# Designing a minibinder against an acyl carrier protein

The target is an acyl carrier protein from Propionibacteriaceae, a member of the family that shuttles growing acyl chains between biosynthetic enzymes.

Target sequence: MTAKANTHRRKETTMTQAEFNQFIESTCSATIVDPDRPLVDQGIDSLGMLTLMVAIEDSLGIELDPESLADGRGSTPSGLLSLVEQPKATV

Starting binder, 65 residues: SIEEKVRRRILEFLKKKGLLYEDVRSKVEQAIEIIARWARKKPPGEIENYIRRKAEIFVYFLAQQ

Modelled complex:
């Protein structure tokens, strides 16, 4: 079944991996080849990561805590998307 | 100034990670400008927490390089 038919997402912050990759690419002027590889291996340094975190908070209304990122999920596009889509991602 | 508050927090986290400012000066100065620009847009009561979170995030990724 498609994810669209499963309206279980409670808060309306739902992005596909492709949409999130585009957001990263436009924000950091980068190219995402593999969403499961570390962002630093795809040309995004510490300044790029800072810019990305600012953009996520400003554009998507989501507050990311440093501790959540230290969990290791903040290092890849797919891991970061999972943090953005967690229940605390709104308001 | 907000820039001074940002610098202080970044230097704090650099020390915690064992990083020398002299080795990362250019990136730190750029990060100060970015964080200060966005911090100014926050409500006054949120500015210091915003600075802390962004400084910590920046140094976290800096230390992984």
């Amino acid at each position: 079944m498609t994810a669209k038919a499963n309206t279980h997402r409670r808060k309306e912050t739902t992005m596909t991996q492709a949409e999130f990759n585009q957001f990263i690419e436009s924000t950091c002027s980068a190219t995402i080849v593999d969403p499961d590889r570390p962002l630093v291996d795809q040309g995004i340094d510490s300044l790029g990561m800072l810019t990305l975190m600012v953009a996520i908070e400003d554009s998507l209304g989501i507050e990311l805590d440093p501790e959540s990122l230290a969990d290791g999920r903040g290092s890849t596009p797919s891991g970061l998307l999972s943090l953005v889509e967690q229940p605390k991602a709104t308001v | 100034s907000i820039e001074e508050k940002v610098r202080r927090r970044i230097l704090e986290f650099l020390k915690k990670k064992g990083l020398l400012y002299e080795d990362v000066r250019s990136k730190v100065e750029q990060a100060i400008e970015i964080i200060a620009r966005w911090a100014r847009k926050k409500p006054p009561g949120e500015i210091e927490n915003y600075i802390r979170r962004k400084a910590e995030i920046f140094v976290y990724f800096l230390a992984q390089q």

The site is a largely helical, hydrophobic patch formed by target residues Leu47, Met49, Leu50, Met53, Val54, Pro66, Leu69 and Ala70. Asp45 and Ser46 lie at one edge, and the acidic Glu57, Asp58 and Glu63 at another. The binder faces it with helices 2 and 3.

All structures and outcomes here are computed, and none has been measured experimentally. Each design mutates the best sequence so far, the incumbent, and is compared with it. Mutations always refer to the binder.

## 1. Leu62Asn

With Leu62Asn in helix 3, the design ranks lower, so the starting sequence stays. Leucine rests against target Ser46, and asparagine keeps that contact while adding a hydrogen bond to it. An amide must shed water to make such a bond, which may cost more than it returns here.

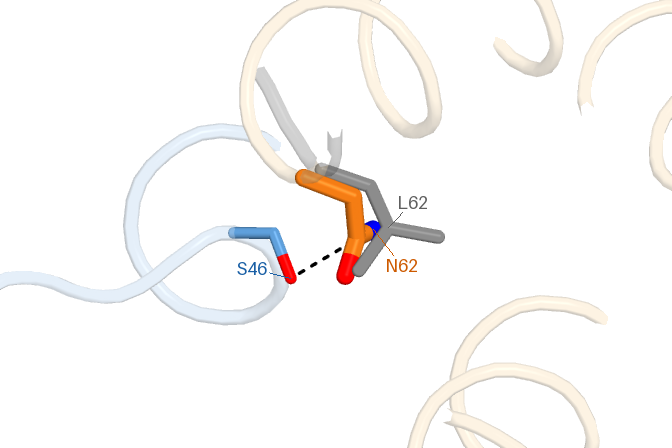
Leu62Asn beside target Ser46, with the old side chain gray, the new one orange and target residues blue. Here and below, any dashes link polar atoms that lie close in one sampled model; the text follows the consensus of the predictions, so the two can differ.

## 2. Ala31Met

Ala31Met, in helix 2, is predicted to weaken binding greatly. Alanine only grazes target Leu47 and Leu50, whereas methionine presses against both. Meanwhile, binder Ile34 and Lys54 lose Leu50, and binder Arg53 loses target Pro66. The longer side chain probably wedges the surfaces apart, and the mutation is dropped.

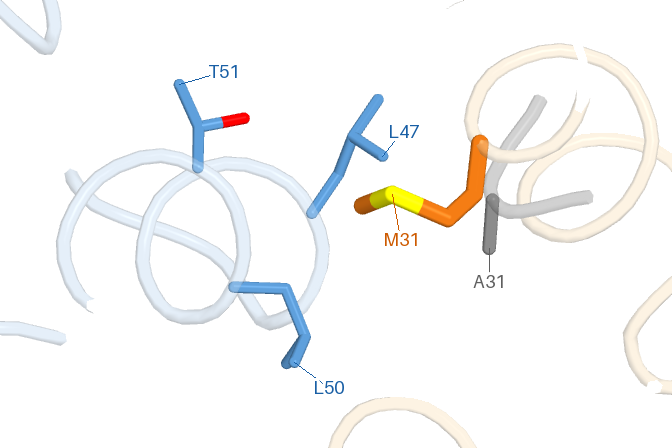
Ala31Met with target Leu47, Leu50 and Thr51.

## 3. Phe61Glu

Predicted affinity decreases with Phe61Glu in helix 3. The ring lies against target Ser46, Met49 and Met53, and glutamate retains the first two but loses Met53. A carboxylate is likely a poor substitute among methionines, which offer nothing to balance its charge. Phenylalanine stays.

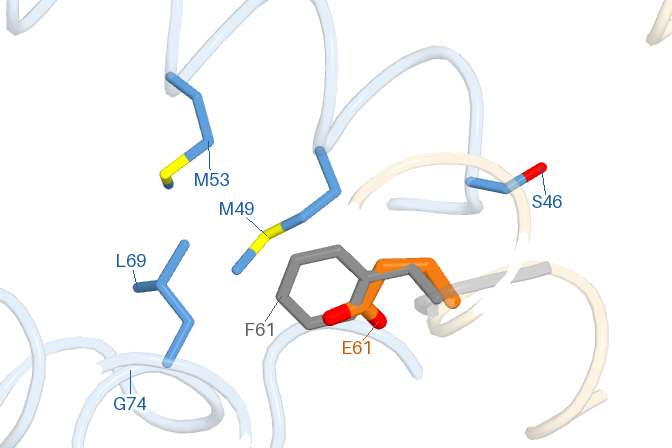
Phe61Glu with target Ser46, Met49, Met53, Leu69 and Gly74.

## 4. Ala31Arg

The Ala31Arg design ranks far lower. Where alanine brushes target Leu47 and Leu50, arginine leans on Leu47 alone. Binder Lys27 loses its salt bridge to target Asp45, binder Ile34 leaves Leu50, and binder Trp38 trades target Asp58 for Leu50 and Thr51. This reshuffling suggests that helix 2 has to shift to accommodate the bulk.

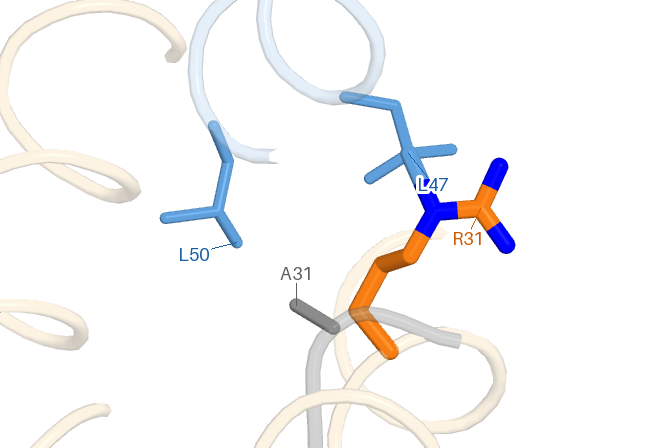
Ala31Arg with target Leu47 and Leu50.

## 5. Tyr60Ile

Tyr60Ile, in helix 3, is predicted to strengthen binding. Tyrosine contacts target Leu69 and Ala70 and hydrogen-bonds to the Leu69 backbone. Isoleucine gives up Leu69 and settles against Pro66 and Ala70, while binder Gln65 gains packing with target Ser46. A compact aliphatic group seems to fit this nonpolar corner well enough to outweigh the lost bond. This design becomes the incumbent.

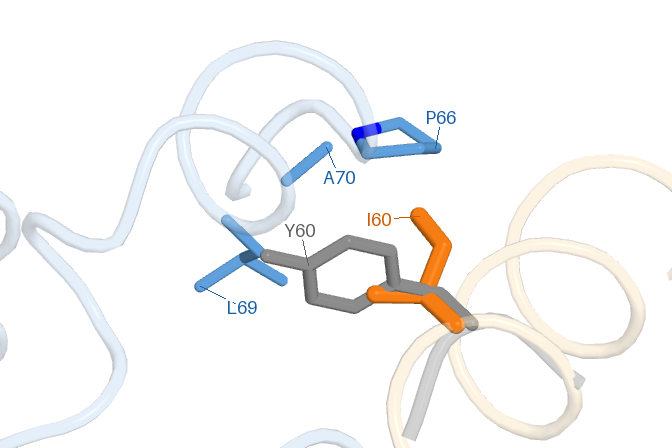
Tyr60Ile with target Pro66, Leu69 and Ala70.

## 6. Glu56Asp

Glu56Asp leaves predicted affinity about the same. Both acids touch target Pro66 from helix 3, so shortening the side chain by a methylene appears to matter little. The incumbent keeps glutamate.

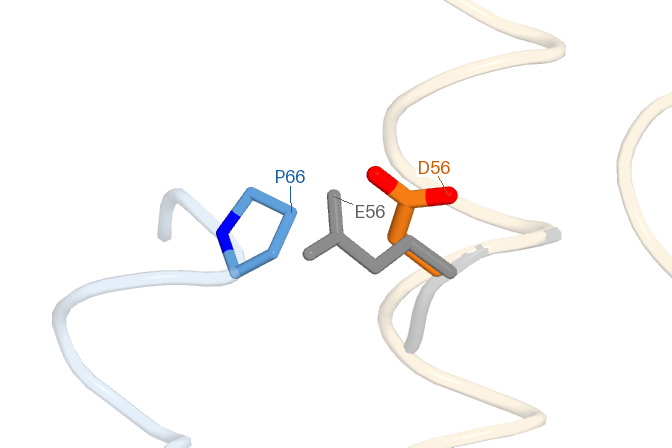
Glu56Asp beside target Pro66.

## 7. Arg53Met

With Arg53Met in helix 3, the design ranks roughly level with the incumbent. Arginine forms salt bridges to target Glu57 and Glu63, while methionine simply lies along Glu63, Asp65 and Pro66. Binder Lys54 also loses target Val54, and binder Ile57 loses target Met53. The bridges may be worth little because water competes for these charges. Arginine is retained.

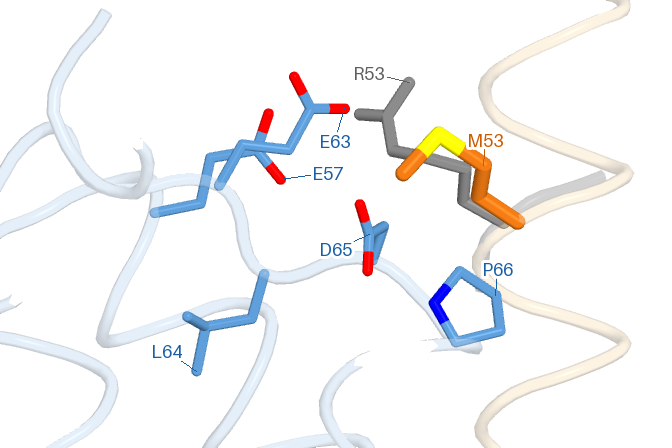
Arg53Met with target Glu57, Glu63, Leu64, Asp65 and Pro66.

## 8. Leu62Met

Leu62Met makes no appreciable difference to the ranking and is not adopted. Methionine meets target Ser46 just as leucine does. Taken with the asparagine result, this suggests that the position prefers a nonpolar side chain but tolerates different shapes.

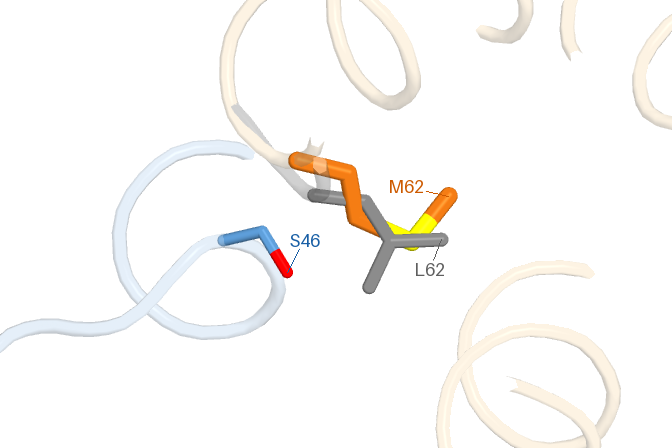
Leu62Met beside target Ser46.

## 9. Lys27Tyr

Predicted affinity increases with Lys27Tyr in helix 2. Lysine makes a salt bridge to target Asp45 and touches Leu47, and tyrosine lies against both without the charge pairing. Binder Gln65 loses its packing with target Asp45 and Ser46. A broad, rigid ring plausibly covers this edge better than a flexible lysine. The new incumbent carries Tyr27 and Ile60.

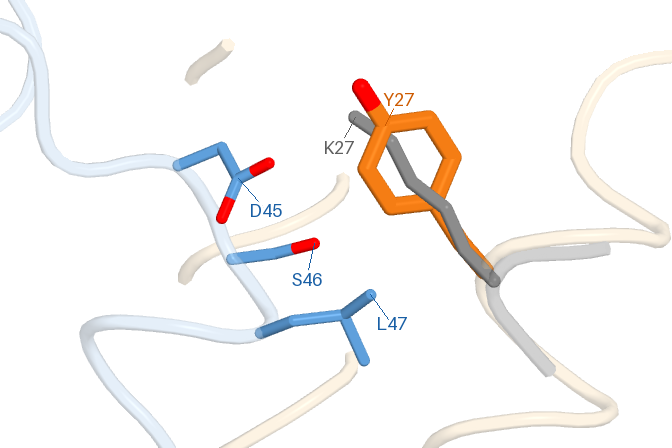
Lys27Tyr with target Asp45, Ser46 and Leu47.

## 10. Arg53Thr

The Arg53Thr design ranks about the same. In the current incumbent, arginine pairs with target Glu63, touches Pro66 and hydrogen-bonds to the Leu64 backbone. Threonine keeps only Pro66, and binder Ile57 slips off target Met53. Arginine stays, although its polar contacts again look dispensable.

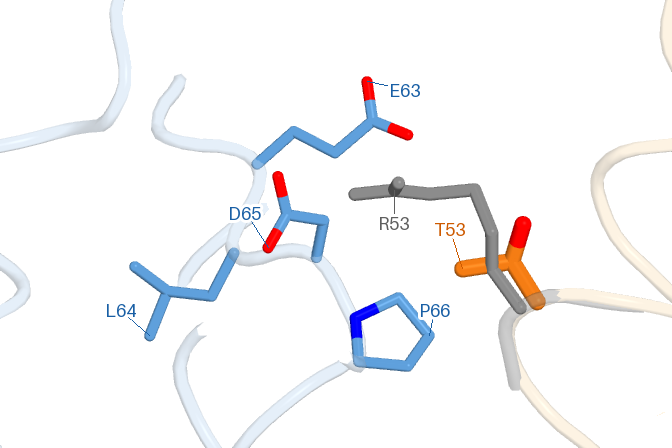
Arg53Thr with target Glu63, Leu64, Asp65 and Pro66.

## 11. Ala31Leu

Ala31Leu ranks far lower and is discarded. Alanine sits just within reach of target Leu47 and Leu50, but the leucine variant cannot be placed reliably on the target, so its contacts are unknown. Since methionine and arginine also fare badly, lack of room is the likeliest explanation.

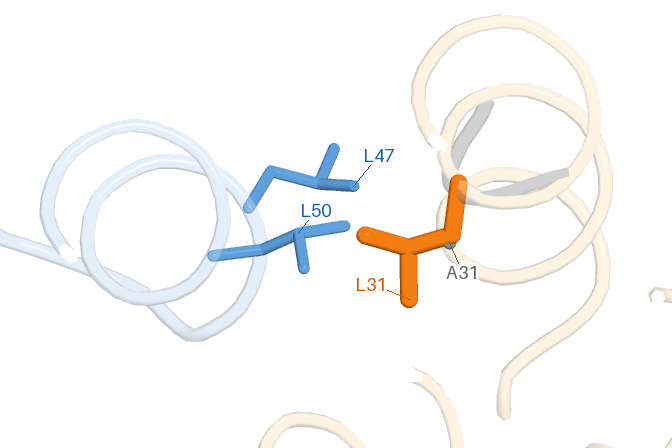
Ala31Leu, laid onto the earlier design's pose, with target Leu47 and Leu50.

## 12. Arg53Gln

Predicted affinity is essentially unchanged by Arg53Gln. Glutamine gives up the salt bridge to target Glu63 and the bond to the Leu64 backbone, and only skims Asp65 and Pro66. With nonpolar, small and amide replacements all tolerated, position 53 seems to contribute little. The incumbent stands.

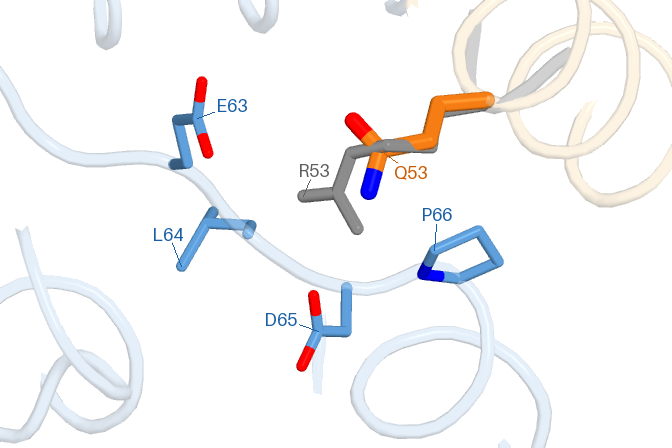
Arg53Gln with target Glu63, Leu64, Asp65 and Pro66.

## 13. Trp38Tyr

Trp38Tyr, in helix 2, ranks on a par with the incumbent and is not kept. Tryptophan spans target Val54 and Asp58, while tyrosine reaches only Val54. The indole's contact with Asp58 apparently adds little.

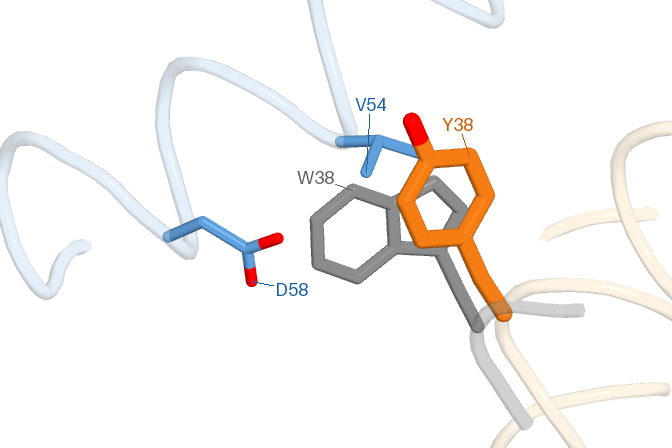
Trp38Tyr with target Val54 and Asp58.

## 14. Leu62Met

On the Tyr27 background, Leu62Met again leaves the ranking about where it was. Either side chain touches target Ser46. Binder Tyr27 gains a hydrogen bond to target Asp45 and binder Gln65 regains packing with Ser46, but these bring no clear benefit, and leucine remains.

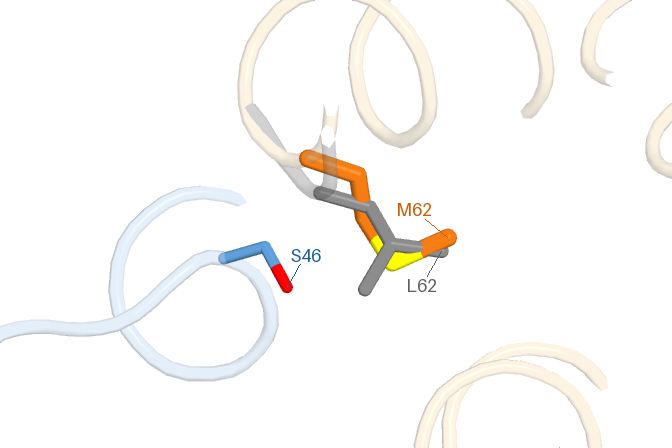
Leu62Met next to target Ser46.

## 15. Phe58Ile

Phe58Ile, in helix 3, is predicted to weaken binding sharply. Both side chains contact target Ser46 and Leu50, and the only loss is between binder Ile57 and target Met53. The contacts hardly explain so large a drop. Perhaps the flat ring fills space that a smaller, beta-branched residue cannot. Phenylalanine is kept.

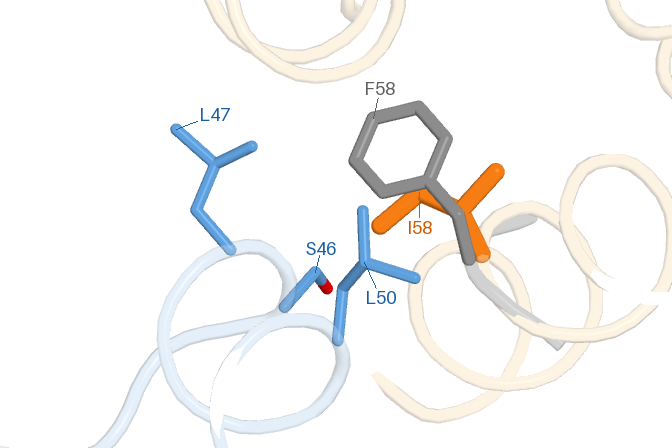
Phe58Ile with target Ser46, Leu47 and Leu50.

## 16. Lys15Glu

Reversing a charge in helix 1 with Lys15Glu has no evident effect on predicted affinity. Neither residue makes lasting contact with the target, which fits a position away from the interface. The mutation is not carried forward.

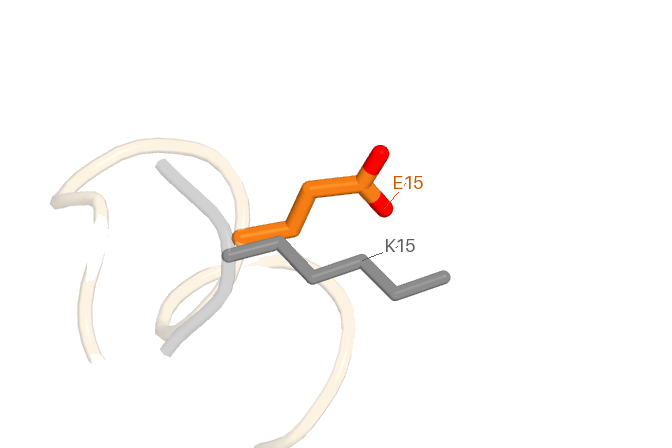
Lys15Glu, with no target residue close enough to be drawn.

## 17. Ile60Tyr

The reversion Ile60Tyr ranks lower. Isoleucine touches target Pro66 and Ala70, while tyrosine keeps Ala70 and exchanges Pro66 for Leu69, restoring the backbone hydrogen bond. The preference for isoleucine therefore holds with Tyr27 present too, and Ile60 stays.

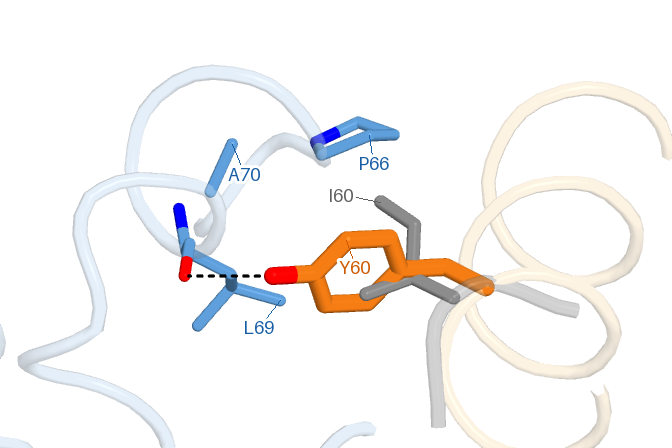
Ile60Tyr with target Pro66, Leu69 and Ala70.

## 18. Ile35Tyr

Predicted affinity decreases steeply with Ile35Tyr in helix 2. Isoleucine rests on target Leu50, and tyrosine extends to Val54 as well. Binder Lys54 loses both of those partners, and binder Tyr27 loses target Asp45. New contacts from binder Phe61 to target Gly74 and from binder Gln64 to the target Leu69 backbone suggest that the oversized ring tilts the binder. Isoleucine remains.

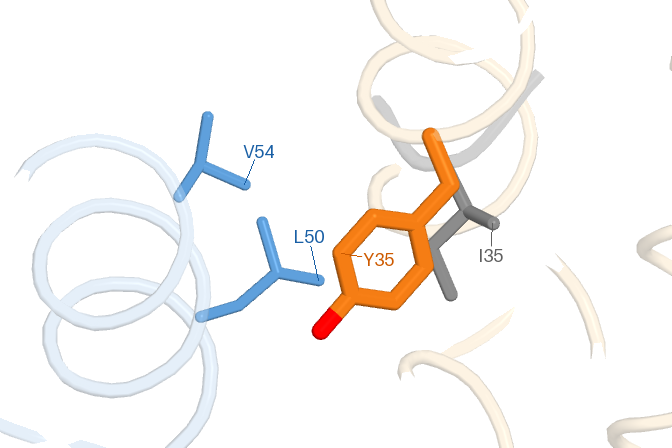
Ile35Tyr with target Leu50 and Val54.

## 19. Trp38Ala

With Trp38Ala, the design ranks higher. Alanine keeps tryptophan's contact with target Val54 and gives up Asp58, which now forms a salt bridge with binder Lys41. Binder Tyr50 also gains packing and a hydrogen bond with target Glu57. In exchange, binder Arg53, Lys54 and Ile57 lose packing with target Glu63, Val54 and Met53, respectively. Removing the ring, which tyrosine does not do, may let these polar neighbors approach the acidic edge. The mutation is kept.

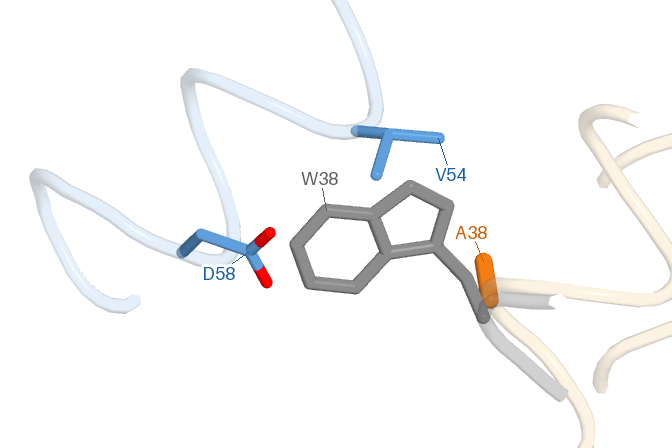
Trp38Ala with target Val54 and Asp58.

## The final design

The best design combines Lys27Tyr, Trp38Ala and Tyr60Ile. It ranks far higher than the start, and its interface is predicted with confidence.

Final sequence: SIEEKVRRRILEFLKKKGLLYEDVRSYVEQAIEIIARAARKKPPGEIENYIRRKAEIFVIFLAQQ

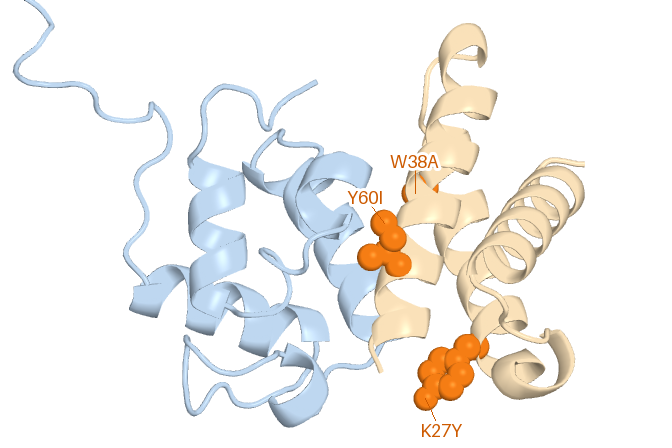
The whole final complex, with the target pale blue, the binder pale orange and side chains that differ from the start as orange spheres.

## What this target wants

The predictions favor a closely fitted hydrophobic center. Binder Phe58 covers target Ser46 and Leu50, and binder Phe61 covers Ser46, Met49, Met53 and Leu69, and each outranks the replacement tried. Binder Ile34 and Ile35 meet target Leu50, while binder Ile57 meets Pro66 and Leu69, though positions 34 and 57 are untested. Binder position 31 favors tiny alanine, and position 35 favors isoleucine over a larger ring.

Around that center, the models prefer binder Tyr27 over target Asp45 and Leu47, binder Ile60 against target Pro66 and Ala70, and leucine or methionine at binder position 62 beside target Ser46. Alanine at binder position 38 is favored, with binder Lys41 and Tyr50 engaging the acidic edge. Binder positions 15, 53 and 56 tolerate the substitutions tried.

The predictions argue against bulk at binder positions 31 and 35, shrinking Phe58, and an acid at 61. They also caution against choosing a residue just for a hydrogen bond or salt bridge, since at positions 27, 60 and 62 the side chain that offers one ranks lower.